Biochemist: The target is RelE, an addiction module toxin from Amycolatopsis, or possibly one domain of it: MAMRLQLTSGLQVLEEWAINAPQADRNVIYEALFAVADGSAFLIYDIFGDGRDPHQFIILVKHDLVIRIGLRRTDSSFEIGYIGALEQGSPAAVWAEDSDGS

The starting binder is a nanobody: EVQLLESGGGEVQPGGSLRLSCAASGFTFGLGTMSWYRQAPGKQREWVSVILRTGSAEYAESVKGRFTISRDNAKNTLYLQMSSLRAEDTAVYYCAKRDLYGYGGKIHTYYYWGQGTLVTVKP

The predicted pose of the binder on its target:
């Protein structure tokens, strides 16, 4: 693999989330984080950006399970900012406003 | 710009089968994660199924074992194979693409919807 990323912050976010998470959800989250560390996540997952910070990304892991990460190119690292469902801590529901289709 | 067009709806007898299609365009990097939703008369739109970029599929409990989501990335087409149809499956079915973005510490969700295709299960 050409580029690897090192987790430098947010292990506590993962550990706190994992305490009560179902095993199946833990497995898919670990696979996604490994893909981030391996540098392959954007080839595997849908990844979305942030409106203010071009180094922040949202990884869609399951229908209602996401990871927010920050990438730091200066030391090839990433940080975990959030793991969980979309409705936790967000006023935007899974039923967000329609975008124009025409 | 993202455009989605559903087709394949119609009238069927209970126990029958239909295959819905969704022609998609305007994506920069393949179909990725795509979903089906449905809306019965007088009810809120409800999630039916998702196929993730990874190829993993998830289903609402009410359709597990009867519906199969799939996609053909070469044709940019999403499918929903429906079997063992019941009267309660009568609805307008929509394919959907979900766009997430972060802003101000929040995650916002926007959906791109097709026009829908009507499935009617007659007695």
């Amino acid at each position: 693999m050409a580029m690897r990323l090192q987790l430098t912050s947010g292990l506590q976010v993962l550990e706190e989330w994992a305490i009560n998470a179902p095993q199946a959800d833990r497995n898919v989250i670990y696979e996604a984080l490994f893909a981030v560390a391996d540098g392959s996540a954007f080839l595997i997952y849908d990844i979305f950006g942030d409106g203010r910070d071009p180094h922040q990304f949202i990884i869609l892991v399951k229908h209602d399970l996401v990871i927010r990460i920050g990438l730091r190119r200066t030391d090839s690292s990433f940080e975990i900012g959030y793991i969980g469902a979309l409705e936790q801590g967000s006023p935007a529901a899974v039923w967000a406003e329609d975008s124009d289709g025409s | 710009e993202v455009q989605l067009l559903e087709s394949g709806g119609g009238e069927v007898q209970p126990g029958g089968s239909l295959r819905l299609s969704c022609a998609a365009s305007g994506f920069t990097f393949g179909l990725g994660t795509m979903s089906w939703y449905r809306q019965a008369p007088g009810k809120q739109r409800e999630w039916v199924s998702v196929i993730l970029r990874t190829g993993s599929a998830e289903y609402a409990e009410s359709v597990k074992g009867r519906f199969t989501i799939s996609r053909d990335n070469a044709k940019n087409t999403l499918y929903l194979q429906m079997s063992s149809l019941r009267a309660e499956d009568t609805a307008v079915y929509y394919c959907a693409k979900r766009d997430l973005y972060g802003y101000g510490g929040k995650i916002h969700t926007y959906y791109y919807w097709g026009q829908g295709t009507l499935v009617t299960v007659k007695p």

How does it sit?

Structural biologist: Its CDR2 and framework W47 lie against target residues I44 to D46, K62 and H63, while its T33 and K97 engage target D46. In CDR3, L100 and I107 cover a hydrophobic patch formed by target F48, I58, L60 and L86, and the backbone between them hydrogen-bonds to target G49 to G51 and R68. Numbering is sequential along each chain, without an antibody scheme. All structures and outcomes here are computed from modelled interfaces, not measured.

Biochemist: What happens in the first trial, F29->M/Y103->Q/I107->S?

Structural biologist: It comes out behind the start in the prediction. Binder I107 rests against target I58, R68 and L86, whereas serine offers only a hydrogen bond to R68. Glutamine at 103 keeps target R52 but loses D50 and G51, and position 29 makes no lasting contact either way. Lost hydrophobic cover is a plausible cost, though no mutation is isolated.

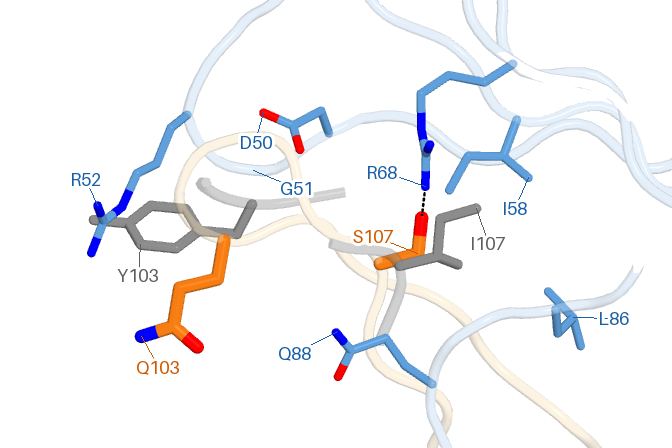
I107->S and Y103->Q near target D50, R52, I58, R68 and L86, with old side chains gray, new ones orange and target residues blue. Each close-up shows one of several predicted models, with close polar atoms joined by dashes; the text follows the consensus of the predictions, so the two can differ.

Biochemist: And G32->I/T109->Y/Y110->T?

Structural biologist: That falls far behind in the prediction. The new Y109 lies against target L86 and Q88, and T110 against target W95, where the old residues made only glancing contacts. Position 32 still just grazes target D46. Binder R53 loses its packing against that aspartate but gains a hydrogen bond to the target's F42 backbone. These contacts don't explain so large a drop.

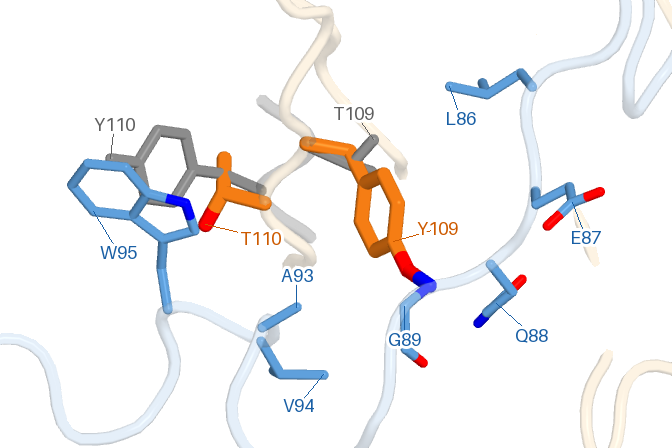
T109->Y and Y110->T beside target L86, Q88 and W95.

Biochemist: How does D99->P/Y111->D fare?

Structural biologist: The prediction puts it far behind, with no reliable placement on the target. Originally, binder D99 brushes target F48, and Y111 brushes target W95 and A96. Proline restricts the backbone and aspartate replaces an aromatic ring with a charge, so either might disturb the shape of CDR3.

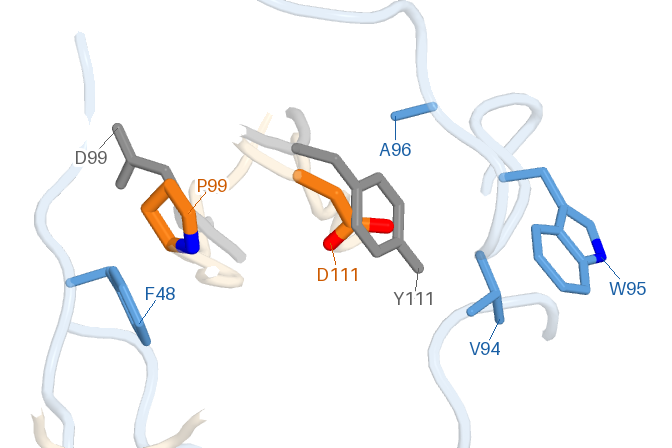
Y111->D and D99->P laid onto the earlier design's pose, near target F48, W95 and A96.

Biochemist: What about G102->K alone?

Structural biologist: It comes out far behind, and its modelled pose is uncertain. Binder G102 pairs backbone to backbone with target G49 and G51. Such a close approach probably leaves little room for a long side chain.

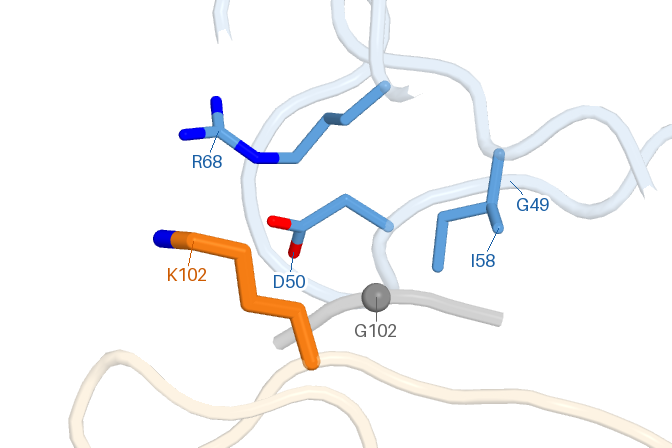
G102->K with target G49, D50, I58 and R68.

Biochemist: What does K106->I do?

Structural biologist: It comes out about level in the prediction. A backbone hydrogen bond to target R68 gives way to packing against target S90, possibly an even trade. The start remains the current lead.

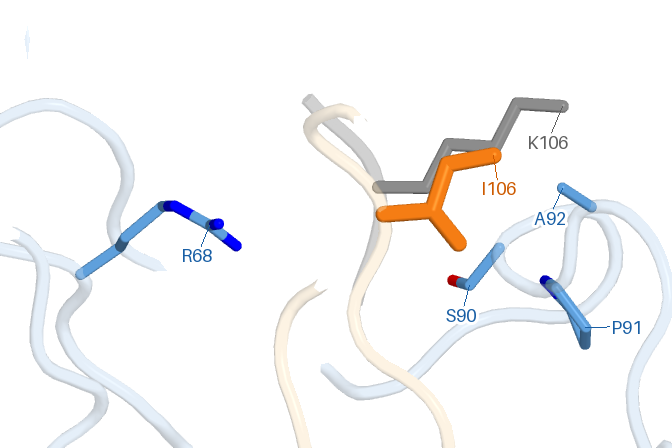
K106->I beside target R68 and S90 to A92.

Biochemist: How about L52->I/L100->Y/I107->N?

Structural biologist: That lands far behind in the prediction, without a dependable pose. In the current lead, L52 contacts target K62, while L100 and I107 share the hydrophobic patch. Tyrosine may be too bulky there and asparagine too polar, but their effects can't be separated from the change at 52.

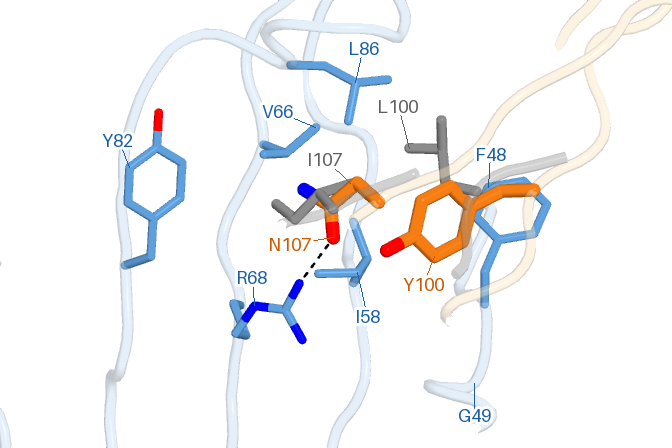
L100->Y and I107->N among target F48, I58, V66, Y82 and L86.

Biochemist: And R98->N/I107->D/T109->I?

Structural biologist: Far behind again in the prediction, and there is no trustworthy pose to inspect. Binder R98 originally packs against target H63 and hydrogen-bonds to its backbone, while T109 hardly reaches the target. Shortening the arginine could cost that contact, and aspartate at 107 would put a charge against hydrophobic target I58 and L86.

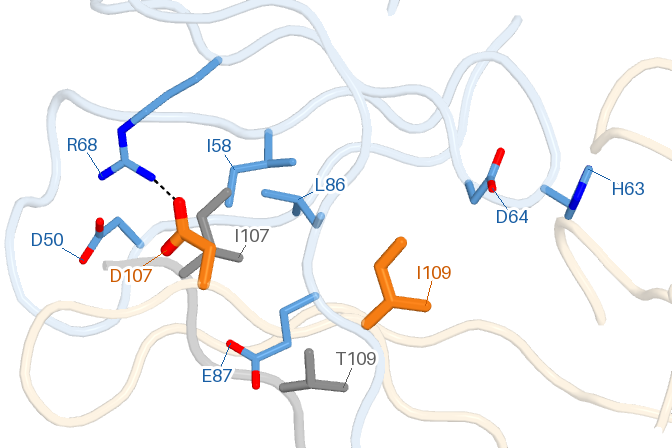
I107->D and T109->I near target I58, H63, R68 and L86.

Biochemist: Where does T109->S come out?

Structural biologist: Roughly even in the prediction, so it isn't kept. Threonine skims target L86 and A92, and serine skims L86 and S90. The missing methyl group apparently contributes little.

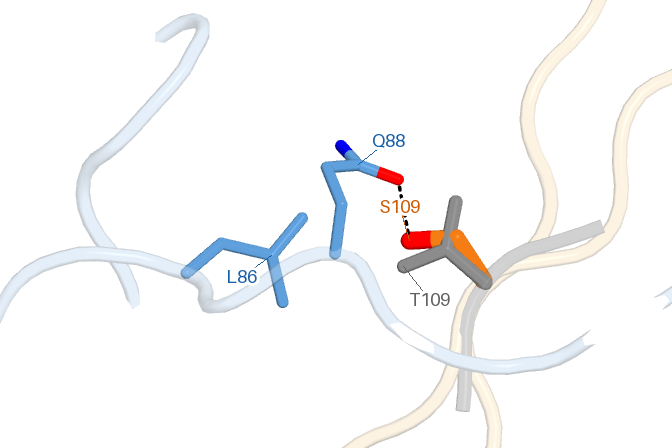
T109->S near target L86 and Q88, with the old binder laid onto the new pose.

Biochemist: What happens with Y110->P?

Structural biologist: It drops far behind in the prediction and can't be placed with confidence. The tyrosine only grazes target A96, so lost contact seems an unlikely cause. I would infer that proline's constrained backbone distorts the loop.

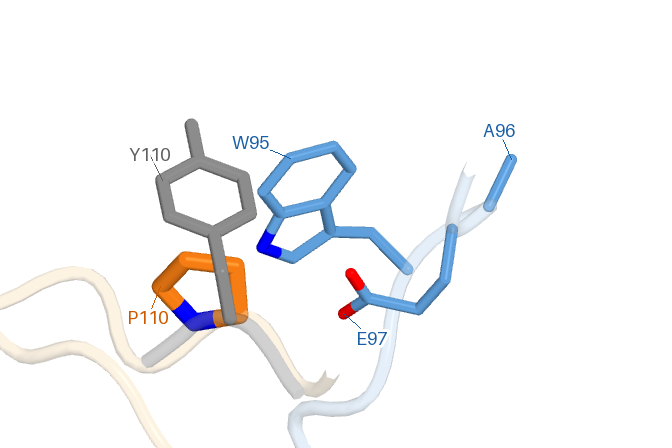
Y110->P beside target W95, A96 and E97.

Biochemist: And H108->R/Y110->K?

Structural biologist: This pair comes out ahead in the prediction and becomes the current lead. Binder H108 had no persistent contact, but arginine lies against target W95, and the light touch from position 110 moves from target A96 to W95. Cationic side chains suit an aromatic ring in an acidic stretch like this one, which may explain the gain. The pose also shifts, and neither mutation can be credited alone.

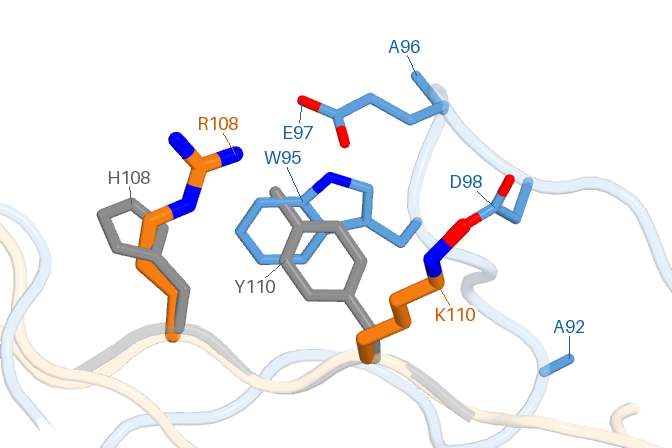
Y110->K and H108->R with target A92 and W95 to D98.

Biochemist: On that background, what does R98->P/T109->R give?

Structural biologist: It finishes about level in the prediction and isn't carried forward. Proline gives up the arginine's hydrogen bonds to target H63, but in a shifted pose the new R109 supplies them and contacts target L86. Binder G102 also trades its bonds to target G49 and G51 for one to D50. One arginine may be standing in for the other.

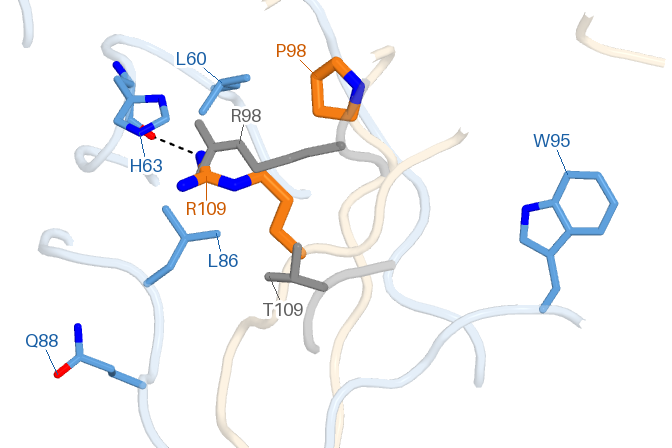
T109->R and R98->P near target L60, H63, L86 and W95.

Biochemist: How does Y112->I do?

Structural biologist: It comes out behind the current lead in the prediction. The tyrosine rests against target D100, whereas isoleucine finds no stable partner, perhaps because it lacks the ring's reach.

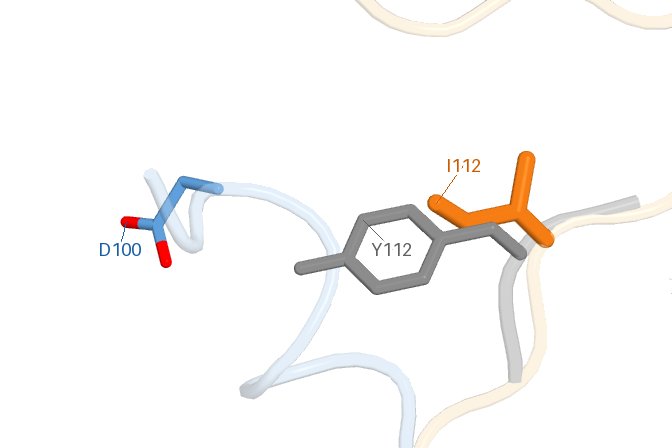
Y112->I beside target D100.

Biochemist: And Y103->R?

Structural biologist: The prediction is essentially a tie, so tyrosine stays. The backbone hydrogen bond to target D50 goes, and arginine merely brushes target D50, R68, E97 and D100, while binder R53 gains a bond to the target's L43 backbone. Simply placing a positive charge near acids seems insufficient.

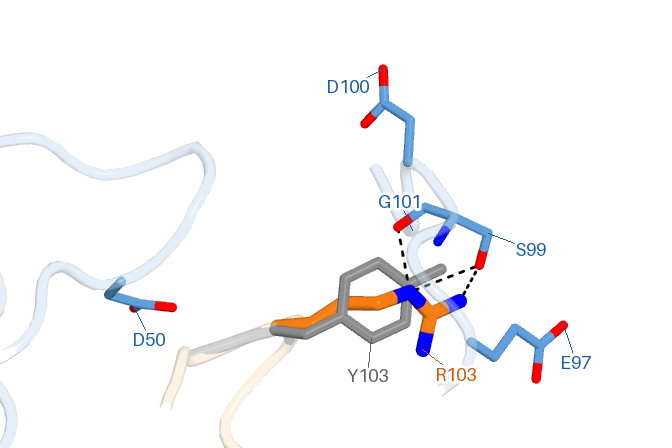
Y103->R among target D50, E97 and D100.

Biochemist: What about T109->R by itself?

Structural biologist: It moves ahead in the prediction and joins R108 and K110 in the current lead. The threonine had no consistent contact, while arginine forms a salt bridge with target D98. That charge pairing plausibly outweighs the contacts lost between binder L100 and target L60, and between binder G105 and target R68.

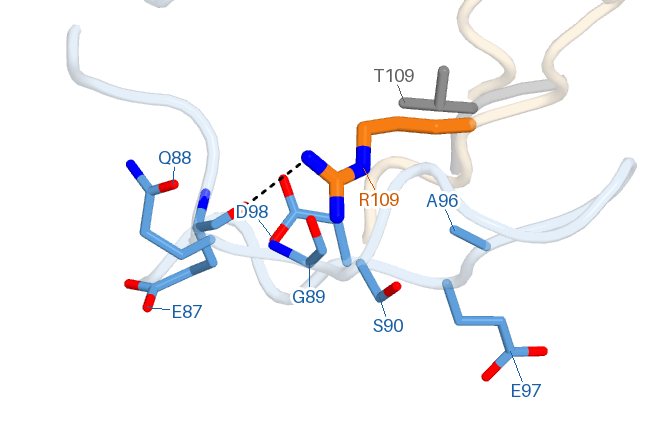
T109->R with target E87 to S90 and A96 to D98.

Biochemist: Where does Y101->H/G102->A/R108->Y land?

Structural biologist: Behind the current lead, in the prediction. Histidine at 101 preserves the contact with target W95. Alanine at 102 keeps the backbone bond to target G51 and touches D50, but loses the bond to G49. Tyrosine at 108 meets target A93, where arginine had skimmed W95 and E97. Losing glycine's flexibility or arginine's charge could matter, though this trial can't assign the cost.

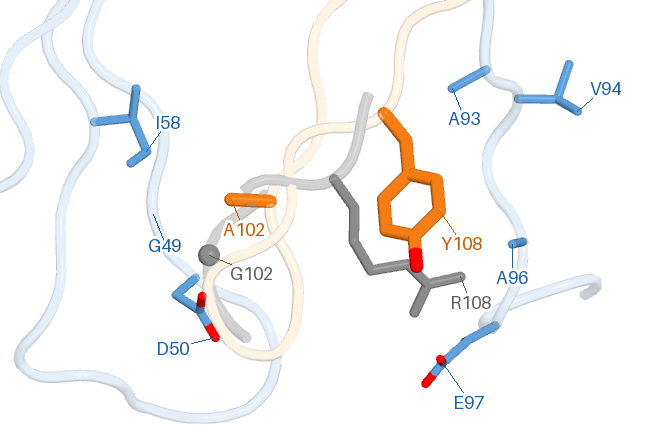
G102->A and R108->Y near target G49, D50, A93 and E97.

Biochemist: And Y103->L/R109->Y/K110->Y?

Structural biologist: The prediction leaves it far behind. Leucine at 103 still lies against target R52 but no longer hydrogen-bonds to it. Position 109 exchanges its salt bridge with target D98 for contacts with L86 and G89, and position 110 leaves target W95 for a faint touch on V94. Removing positive charges beside this acidic stretch is a plausible contributor.

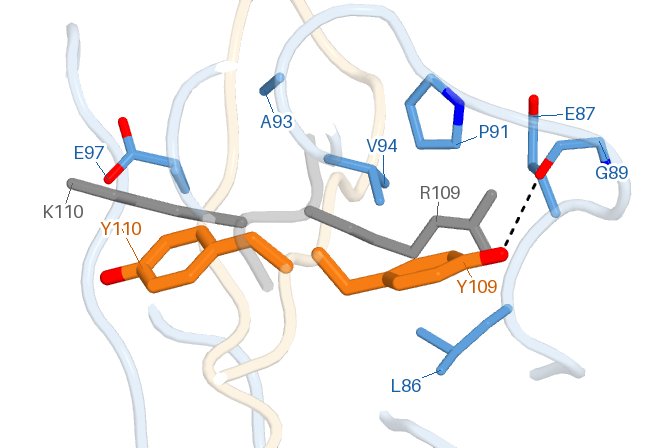
R109->Y and K110->Y beside target L86, G89, V94 and E97.

Biochemist: What does R98->I do?

Structural biologist: It comes out far behind in the prediction. Binder R98 packs against target H63, bonds to its backbone and forms a salt bridge with target D64, whereas isoleucine only grazes target F48. Binder R109 picks up D64 and binder L100 gains some packing, apparently too little to compensate here.

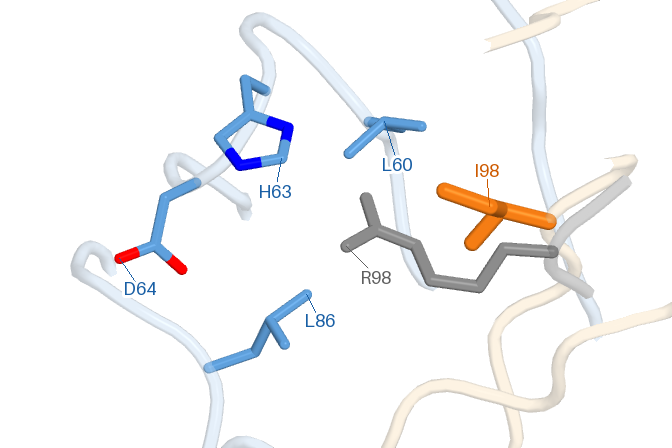
R98->I with target L60, H63, D64 and L86.

Biochemist: How about F29->I/R98->I/D99->E?

Structural biologist: That comes out ahead in the prediction and becomes the current lead. Isoleucine at 98 again gives up target H63 and D64, glutamate at 99 contacts target F48 as aspartate did, and position 29 still has no regular partner. The pose shifts, and binder G102 loses its backbone pairing, while binder L100, G105 and K106 gain contacts with target L60, R68 and E87, respectively. Since R98->I alone fell far behind, one or both of its companions must change the picture, perhaps by reshaping the loops. Their own contacts don't show how.

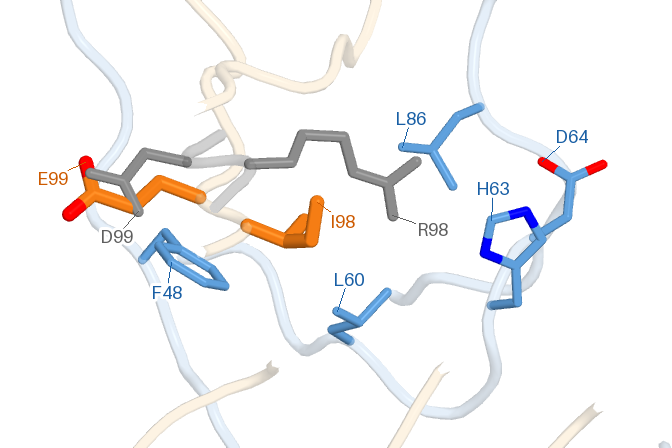
R98->I and D99->E near target F48, L60, H63, D64 and L86.

Biochemist: Which design is best overall?

Structural biologist: The one carrying F29->I/R98->I/D99->E/H108->R/T109->R/Y110->K, which comes out far ahead of the start in the prediction, with a confidently modelled interface: EVQLLESGGGEVQPGGSLRLSCAASGFTIGLGTMSWYRQAPGKQREWVSVILRTGSAEYAESVKGRFTISRDNAKNTLYLQMSSLRAEDTAVYYCAKIELYGYGGKIRRKYYWGQGTLVTVKP

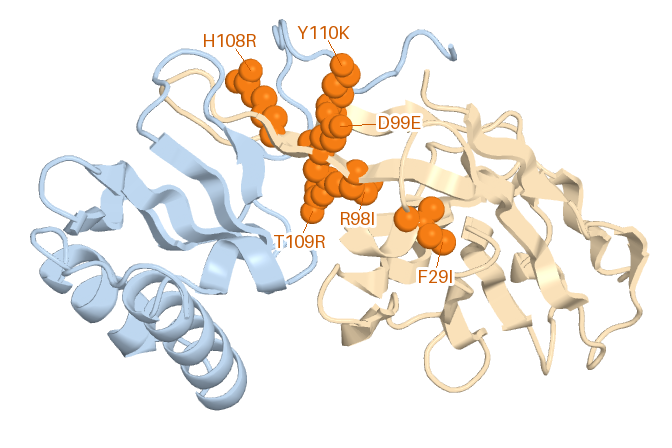
The whole final complex, with the target pale blue, the binder pale orange and side chains that differ from the start as orange spheres.

Biochemist: So what does this target want from a binder?

Structural biologist: The predictions favor aliphatic side chains at binder 100 and 107, which in the best design together cover target F48, I58, L60, V66, Y82 and L86. Every more polar replacement there fell behind, though always alongside other mutations. Binder T33, W47 and CDR2 hold the surface around target I44 to D46, K62 and H63 through packing and hydrogen bonds, but alternatives there are mostly untested.

They also favor positive charge at binder 108 to 110. In the best design, R108 pairs with target E87 and lies against W95, while R109 engages target H63 and D64. An arginine can reach that site from either 98 or 109, but whether the one at 98 can be spared depends on the surrounding sequence.

The predictions argue for keeping glycine at binder 102 and tyrosine at 112, and against proline at 110 or the pair D99->P/Y111->D. Even residues that scarcely meet the target may matter, probably because they shape the loop that does.